Student: An arginine on a strand of the target, a type II toxin-antitoxin system PemK/MazF family toxin, meets both chains of this antibody Fv.

The target is: MPRANPGEVWIVDLGLAAKVRPCLILGDYPKDDELALVIIVPHTTAVRNNRWEVSIPKTFLKTGVFHLQQLQAVPVVRLQRRIGELTEEELRLVRSKLSELLHLAPPAT

The starting design is: VH: EVQLVESGGGLVQPGGSLRLSCAASEFTLSSYYISWVRQAPGKGLEWVSVIYTRGDSDYADSVKGRFTISRDNSKNTLYLQMNSLRAEDTGVYYCAREQLPSLAYWGQGTLVTVSS VL: DIQMTQSPSSLSASVGDRVTITCQASQDISEYLNWYQQKPGKAPKLLIFDADTLQTGVPSRFSASGSGTDFTFTISSLQPEDIATYYCHQAFQNLQTFGQGTRLEIK

Computed backbone of the complex, before any changes:
């Protein structure tokens, strides 16, 4: 089974009421000595138009947004299927907004 | 219009090899996930392989280790290298382009017959 | 692997009949289920994706529903051009699978 790479979008089983959703992979796939978790942000069609929603149109996604406030770790066994990926520029946009959300220093240019 | 055209099918003996081609037009092949799907005579559809935009791939267990999916971006063409062919590999081979996790665009298929 | 089982394997119906085909997945696949039509000698054609969404240009007599493990495909009023084999397809996991097909004939 291919490993999930940062910038890819996967179908992820988020459990219970959170449903199955497309999710952007943000972190590295864990090594054997790390927790079996990957960091993701879900995509949703339930747009609320707040500053932490990022719209990135793709042919493999329905119209909607990545909801940065739902940043979370999920067990790697919850990853079901790779359906596409963001461009480097699109991923940089998401990472920039996440840095703002988390009050992180801007990444080096 | 989006088109996918398979070629390279033919008659081959068991244990032999064959390379199928799928020429794409009106879209850039490397921007989409593309699958091979096969169909034995009088039987159903069987997914065979997919190539992802990064160039890595997945295979059905029935062909893993024998088949290799690849592409040549300069020719906008997908390939399926089939080695160690068996009678059960006989069928029509389609290439299909993925959209909204579905196989939305299909070629016409090319027939592979594995027979002594 | 996720197995997809279609019922019935074949059926005959008259023009104007309501036709129903079912598909059962061996595990929960959410709504990641597609339906294809294949006419004799032709490539498959996508009719319905995401369990219930009609592909552009597909006649409204085609519909589908379901989630989880049990899925239904319906032709509300069968037409002569609907003679075909119909397949369900799970796109929930990387290793994709199709149902065995349902051959539809006109009486």
């Amino acid at each position: 089974m291919p490993r999930a790479n940062p910038g890819e979008v996967w179908i992820v089983d988020l459990g219970l009421a959170a449903k199955v959703r497309p999710c952007l992979i943000l972190g590295d796939y864990p090594k054997d000595d790390e927790l079996a978790l990957v960091i993701i942000v879900p995509h949703t069609t339930a747009v609320r138009n707040n500053r932490w929603e990022v719209s990135i149109p793709k042919t493999f996604l329905k119209t909607g947004v990545f909801h940065l406030q739902q940043l979370q770790a999920v067990p790697v066994v919850r990853l079901q299927r790779r359906i596409g990926e963001l461009t480097e520029e699109e991923l940089r946009l998401v990472r920039s907004k996440l840095s703002e959300l988390l009050h992180l220093a801007p990444p080096a240019t | 219009e989006v088109q996918l055209v398979e070629s390279g099918g033919g008659l081959v003996q068991p244990g032999g090899s064959l390379r199928l081609s799928c020429a794409a037009s009106e879209f850039t092949l490397s921007s989409y996930y593309i699958s091979w799907v096969r169909q034995a005579p009088g039987k159903g559809l069987e997914w065979v392989s997919v190539i992802y935009t990064r160039g890595d791939s997945d295979y059905a267990d029935s062909v893993k280790g024998r088949f290799t999916i690849s592409r040549d971006n300069s020719k906008n063409t997908l390939y399926l290298q089939m080695n160690s062919l068996r009678a059960e590999d006989t069928g029509v081979y389609y290439c299909a382009r993925e959209q909204l996790p579905s196989l939305a665009y299909w070629g016409q298929g090319t027939l592979v017959t594995v027979s002594s | 692997d996720i197995q997809m089982t279609q019922s019935p394997s074949s059926l005959s119906a008259s023009v104007g009949d309501r036709v129903t085909i079912t598909c059962q997945a061996s595990q929960d696949i959410s709504e990641y289920l597609n339906w294809y039509q294949q006419k004799p000698g032709k490539a498959p054609k996508l009719l319905i994706f995401d369990a219930d969404t009609l592909q552009t240009g597909v006649p409204s007599r085609f519909s589908a529903s379901g989630s989880g493990t049990d899925f239904t495909f319906t032709i509300s009023s069968l037409q002569p051009e609907d003679i075909a084999t119909y397949y369900c397809h799970q796109a929930f996991q990387n290793l994709q699978t199709f149902g065995q097909g349902t051959r539809l004939e006109i009486k």

Tutor: That is Arg81, which forms a salt bridge with HC Glu98 and a hydrogen bond with the backbone of LC Ala91. HC and LC mark the antibody's heavy and light chains, each numbered sequentially; unmarked residues are the target's. All structures and binding effects here are predictions and may be mistaken.

Student: HC Tyr52 rests against Arg82, and LC Gln93 hydrogen-bonds to Gln80. What do HC Tyr52Gln and LC Gln93Ser do?

Tutor: They are predicted to weaken binding greatly, so the start remains the baseline. The model cannot place this candidate reliably, leaving no contacts to explain why.

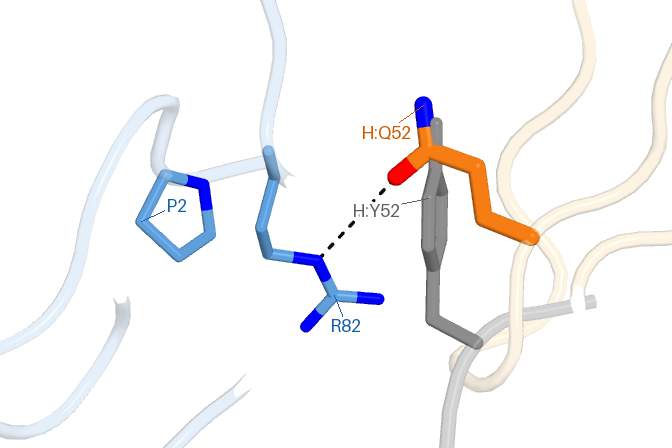
HC Tyr52Gln near Pro2 and Arg82, with the old side chain gray, the new one orange and target residues blue. In every panel, a dashed line is a polar contact in that particular model; only those that persist from model to model count as bonds in the text.

Student: How about HC Pro101Ala with LC Phe92Tyr? The proline touches Ile83, and the phenylalanine lies against Ile11, Val20 and Gln80.

Tutor: The calculation favors this candidate, and both mutations enter the baseline. HC Ala101 only grazes Arg81, LC Tyr92 keeps the same neighbors, and HC Leu100 reaches Lys62, while LC Asn94 loses its hydrogen bond to the Arg82 backbone. Removing proline may let the loop settle differently, but either mutation could be responsible.

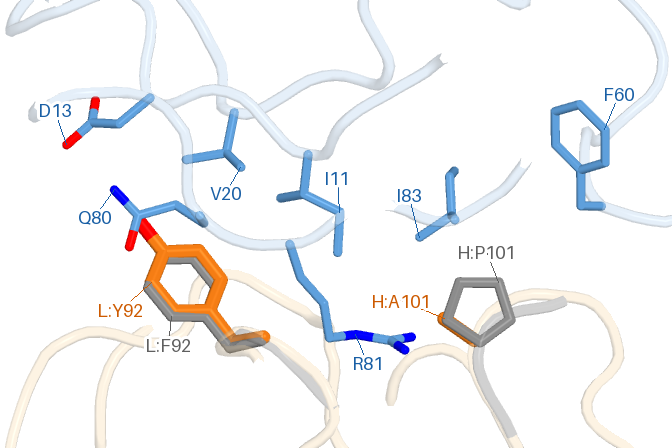
LC Phe92Tyr and HC Pro101Ala with Ile11, Val20, Gln80, Arg81 and Ile83.

Student: LC Ser30 touches Val20, which LC Tyr92 also covers. What happens with LC Ser30Asp and LC Tyr92Phe?

Tutor: By the model, binding becomes much less likely. The contacts persist and don't explain the drop, though a carboxylate beside greasy Val20 may be costly.

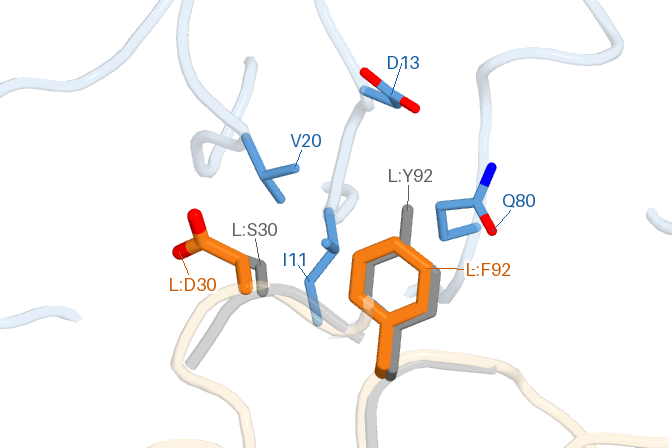
LC Tyr92Phe and LC Ser30Asp with Ile11, Asp13, Val20 and Gln80.

Student: HC Tyr33 lies along Arg82, Ile83 and Gly84, hydrogen-bonding to the glycine's backbone. Suppose HC Tyr33Lys joins LC Ser30Thr, beside Val20?

Tutor: That pair is disfavored by the calculation. LC Thr30 still meets Val20. HC Lys33 touches Ile83 and bonds to the Arg82 backbone, but its charge sits near Arg81, which probably repels it.

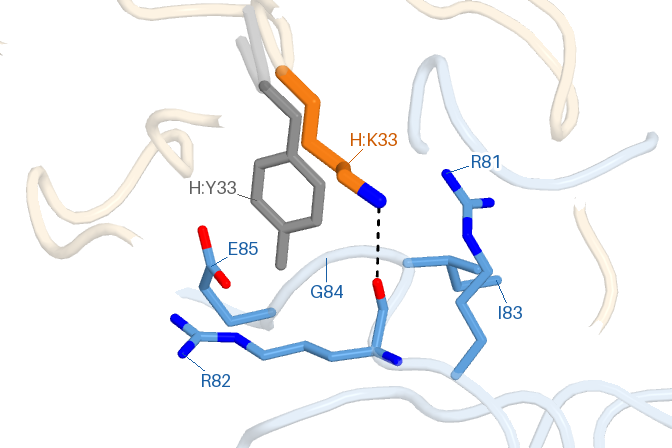
HC Tyr33Lys beside Arg81, Arg82, Ile83 and Gly84.

Student: And HC Tyr33Arg with HC Tyr52Gln, replacing both rings that lean on Arg82?

Tutor: Predicted binding weakens sharply. HC Gln52 still touches Arg82, and HC Arg33 bonds to the Ile83 backbone. Again a positive charge approaches Arg81, and repulsion plus the lost aromatic surface plausibly outweighs that bond.

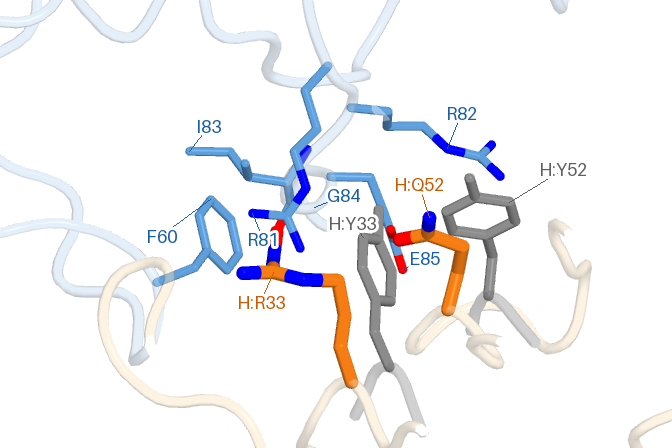
HC Tyr33Arg and HC Tyr52Gln along Arg81, Arg82 and Ile83.

Student: In the baseline, HC Tyr32 touches Thr59. What about HC Tyr32Gly, plus LC Ser30Leu at Val20?

Tutor: The calculation strongly disfavors them. HC Gly32 has no lasting contact with the target, and HC Leu100 trades Lys62 for Thr59. LC Leu30 stays on Val20, so any added greasy contact apparently cannot make up for the missing ring, or is itself a poor fit.

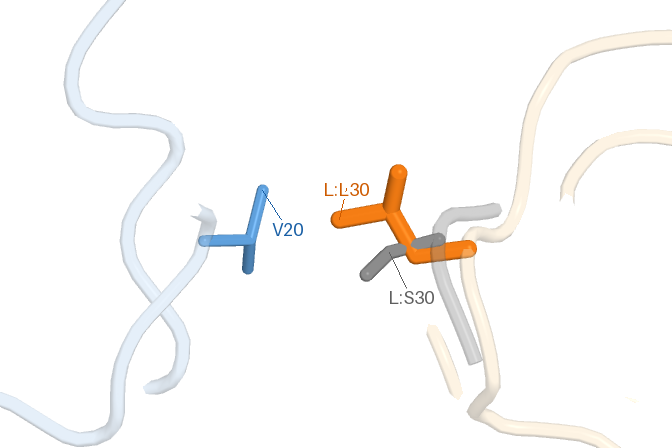
LC Ser30Leu next to Val20.

Student: LC Tyr32 and LC Tyr92 share Ile11 and Val20. What if LC Tyr32Phe and LC Tyr92Phe remove their hydroxyls?

Tutor: This candidate is less likely to bind, by the model. Both rings keep their partners, so the contacts offer no explanation. One or both hydroxyls may suit the patch's polar rim.

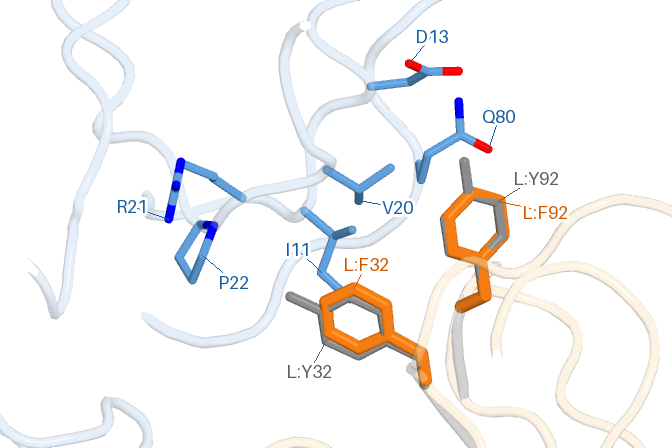
LC Tyr92Phe and LC Tyr32Phe around Ile11, Val20 and Pro22.

Student: What if LC Tyr92Phe, on that same patch, accompanies LC Leu95His, where the leucine has no stable target contact?

Tutor: Binding is predicted to weaken. LC His95 also stays clear of the target, and LC Phe92 keeps its neighbors, while HC Leu100 slips off Lys62. Every return to phenylalanine has lost ground, which suggests the hydroxyl helps, although it never changes alone.

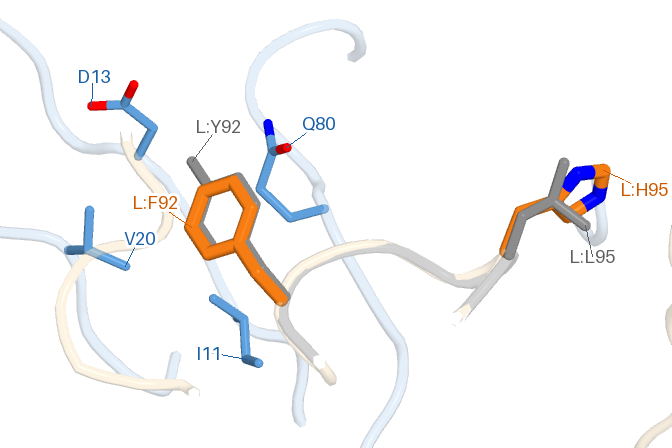
LC Tyr92Phe and LC Leu95His, shown with Ile11, Val20 and Gln80.

Student: How do HC Tyr32Asn and LC Tyr32Arg fare? The HC ring touches Thr59; the LC ring, Ile11 and Val20.

Tutor: Together they make binding far less likely, by the model. HC Asn32 lets go of Thr59, and LC Arg32 keeps Ile11 but loses Val20. Flexible, charged arginine is probably a poor cover for that nonpolar surface.

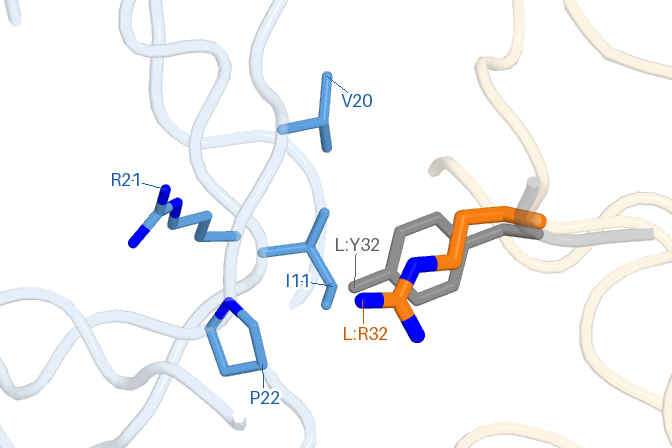
LC Tyr32Arg near Ile11, Val20 and Arg21.

Student: HC Leu100 nestles against Phe60, Leu61 and Lys62. What about HC Leu100Arg, with LC Tyr92Trp over Ile11, Val20 and Gln80?

Tutor: They are heavily disfavored by the calculation. LC Trp92 adds contact with Asp13 and a hydrogen bond to Gln80. HC Arg100 bonds to the Thr59 backbone and keeps Phe60, but leaves Leu61 and Lys62, whose salt bridge switches from LC Asp50 to LC Glu31. Lost hydrophobic packing may outweigh the new bonds.

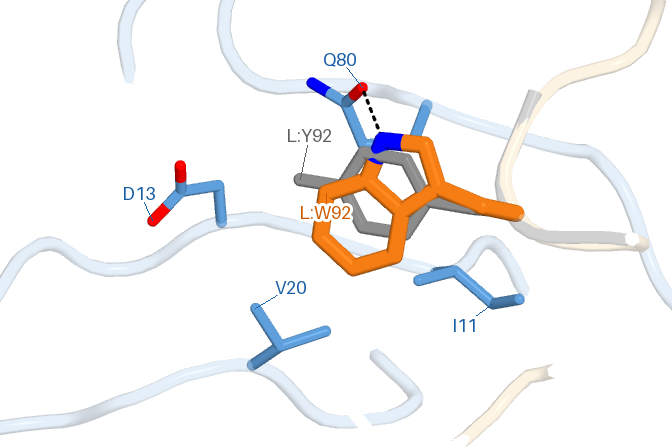
LC Tyr92Trp with Ile11, Asp13, Val20 and Gln80.

Student: Consider HC Tyr33Phe, at the ring bonded to Gly84, with LC Asn94Gln, where the asparagine touches Arg81.

Tutor: These mutations are predicted to strengthen binding, and both carry forward. HC Phe33 still lies along Arg82, Ile83 and Gly84 without the hydrogen bond, suggesting the ring matters more than its hydroxyl. LC Gln94 only brushes Gln80 and Arg81, while LC Gln96 settles against Arg81. The credit cannot be divided.

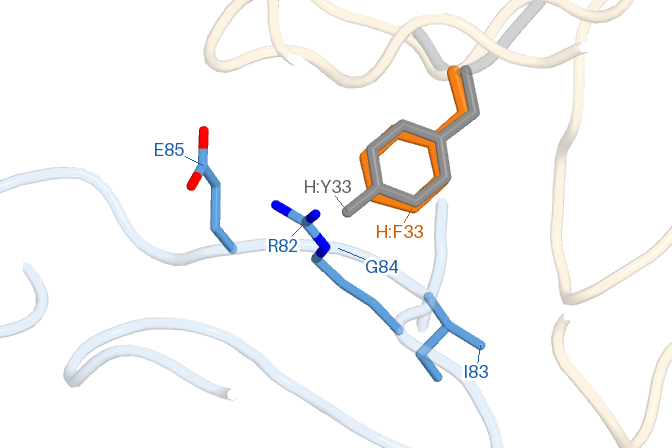
HC Tyr33Phe along Arg82, Ile83 and Gly84.

Student: HC Arg54 pairs with Glu8 and makes a backbone hydrogen bond with Glu85, but sits near positive Arg82. HC Gln99 grazes Thr59. What do HC Arg54Lys and HC Gln99Glu change?

Tutor: Predicted binding is about the same, and the baseline stands. HC Lys54 simply rests on Glu85, and HC Glu99 still grazes Thr59. Losing the salt bridge may be offset by escaping Arg82.

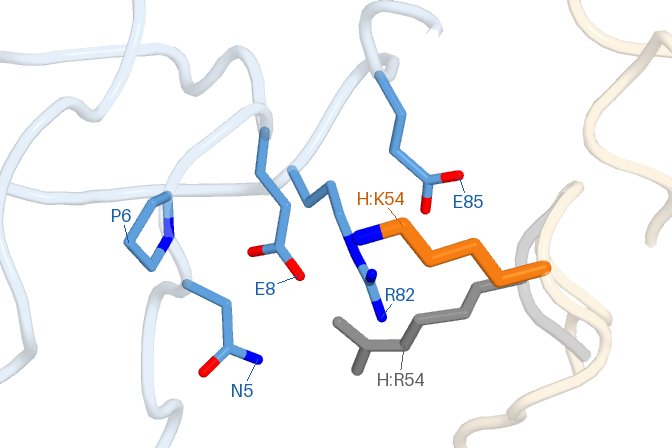
HC Arg54Lys among Glu8, Arg82 and Glu85.

Student: LC Thr53 has no lasting target contact, and LC Gln93 hydrogen-bonds to Gln80. What of LC Thr53Asp and LC Gln93Val?

Tutor: By the model this candidate is more likely to bind, and it becomes the baseline. LC Asp53 forms a salt bridge with Lys62, a plausible source of the gain. LC Val93 merely skims Gln80 and Arg81, so the old hydrogen bond seems dispensable.

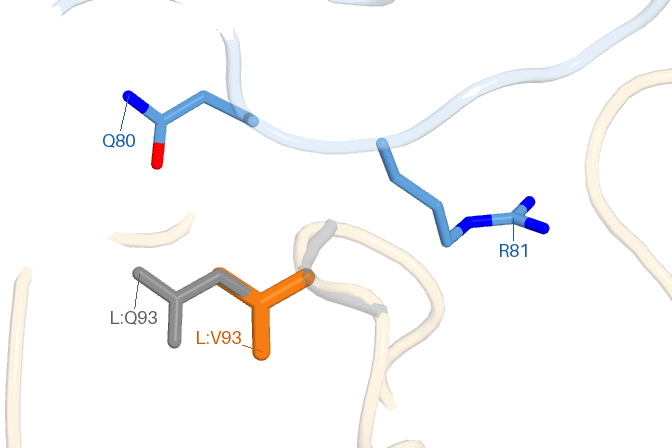
LC Gln93Val beside Gln80 and Arg81.

Student: HC Glu98 holds the salt bridge to Arg81. What happens with HC Glu98Val, plus LC Ser30Leu at Val20?

Tutor: A large weakening of binding is predicted, and no dependable arrangement of the complex emerges. Depriving Arg81 of its countercharge is a reasonable suspect, but LC Leu30 appeared in another poor candidate too.

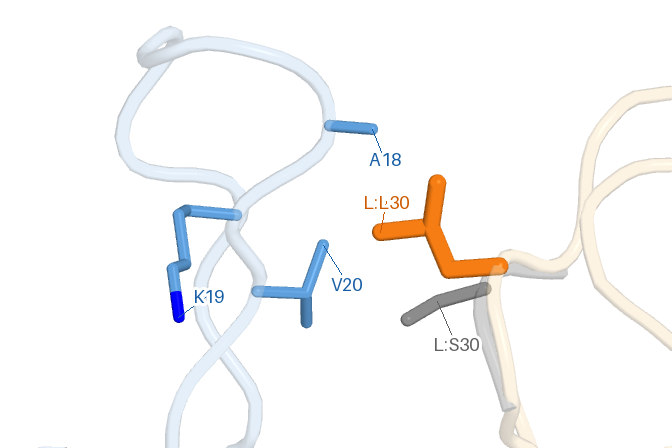
LC Ser30Leu near Ala18, Lys19 and Val20.

Student: And HC Tyr52Leu with HC Leu100Val? The tyrosine covers Arg82; the leucine spans Phe60, Leu61 and Lys62.

Tutor: The calculation disfavors them. HC Leu52 hardly reaches Arg82, HC Val100 retains only Phe60, and LC Tyr92 loses Val20. Both replacements are hydrophobic but probably too small to preserve the packing.

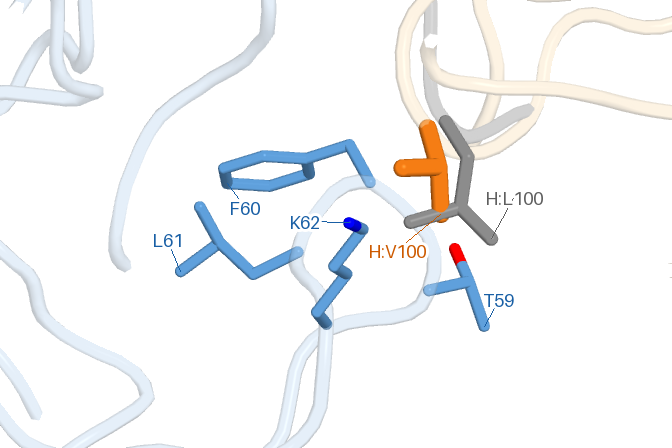
HC Leu100Val facing Phe60, Leu61 and Lys62.

Student: HC Phe33 lies along Arg82 to Gly84, and LC Val93 skims Gln80 and Arg81. How about HC Phe33Tyr with LC Val93Ser?

Tutor: Binding is less likely, by the model. HC Tyr33 hydrogen-bonds to Glu85 and the Gly84 backbone, and LC Ser93 remains marginal. Those bonds may not repay the cost of stripping water from the hydroxyl, or valine may support its loop better.

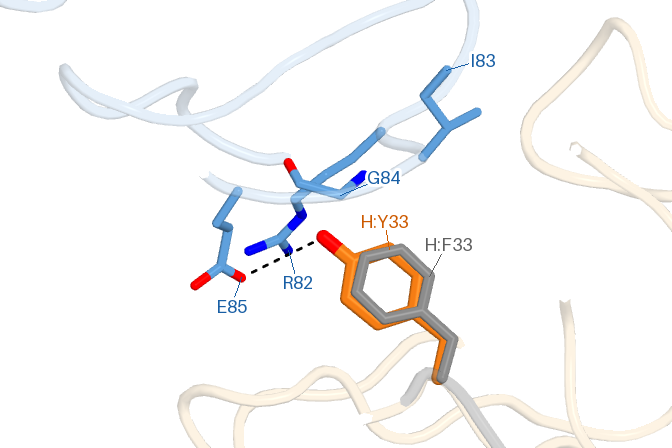
HC Phe33Tyr with Arg82, Ile83, Gly84 and Glu85.

Student: What about LC Tyr92Asp, over Ile11, Val20 and Gln80, with LC Gln96Tyr, where the glutamine just brushes Arg81?

Tutor: This pair is predicted to weaken binding severely. LC Tyr96 rests against Arg81 and hydrogen-bonds to it, but LC Asp92 keeps only Gln80. Losing the ring over Ile11 and Val20 probably dominates.

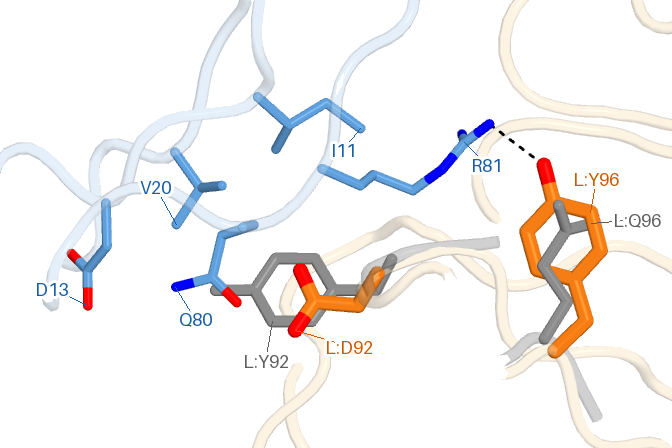
LC Tyr92Asp and LC Gln96Tyr with Ile11, Val20, Gln80 and Arg81.

Student: Which design comes out best?

Tutor: The baseline carrying HC Tyr33Phe and Pro101Ala with LC Thr53Asp, Phe92Tyr, Gln93Val and Asn94Gln. It is predicted to bind far more strongly than the start, and the model is confident about its interface.

Its sequence is: VH: EVQLVESGGGLVQPGGSLRLSCAASEFTLSSYFISWVRQAPGKGLEWVSVIYTRGDSDYADSVKGRFTISRDNSKNTLYLQMNSLRAEDTGVYYCAREQLASLAYWGQGTLVTVSS VL: DIQMTQSPSSLSASVGDRVTITCQASQDISEYLNWYQQKPGKAPKLLIFDADDLQTGVPSRFSASGSGTDFTFTISSLQPEDIATYYCHQAYVQLQTFGQGTRLEIK

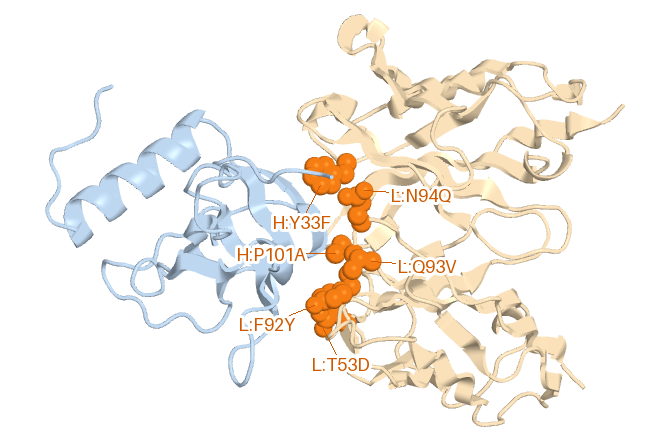
The whole final complex, target pale blue and binder pale orange, with side chains that differ from the start as orange spheres.

Student: So what does this target want?

Tutor: Since the mutations come in pairs, each preference is an inference. The predictions favor acids facing the target's positive residues: HC Glu98 at Arg81, HC Asp56 at Arg82, and LC Asp50 and Asp53 at Lys62. HC Arg54 pairs with Glu8 and Glu85, though lysine appears tolerable.

They also favor broad packing surfaces: HC Phe33 along Arg82 to Gly84, HC Tyr52 on Arg82, HC Tyr32 on Thr59, and LC Tyr32 and Tyr92 over Ile11 and Val20. HC Leu100 has the greasy reach for Phe60 and Leu61, and small LC Ser30 seems best left beside Val20.

They argue against positive charge near Arg81, charged groups on the hydrophobic patches, shrinking the packing side chains, and giving up that packing for extra hydrogen bonds.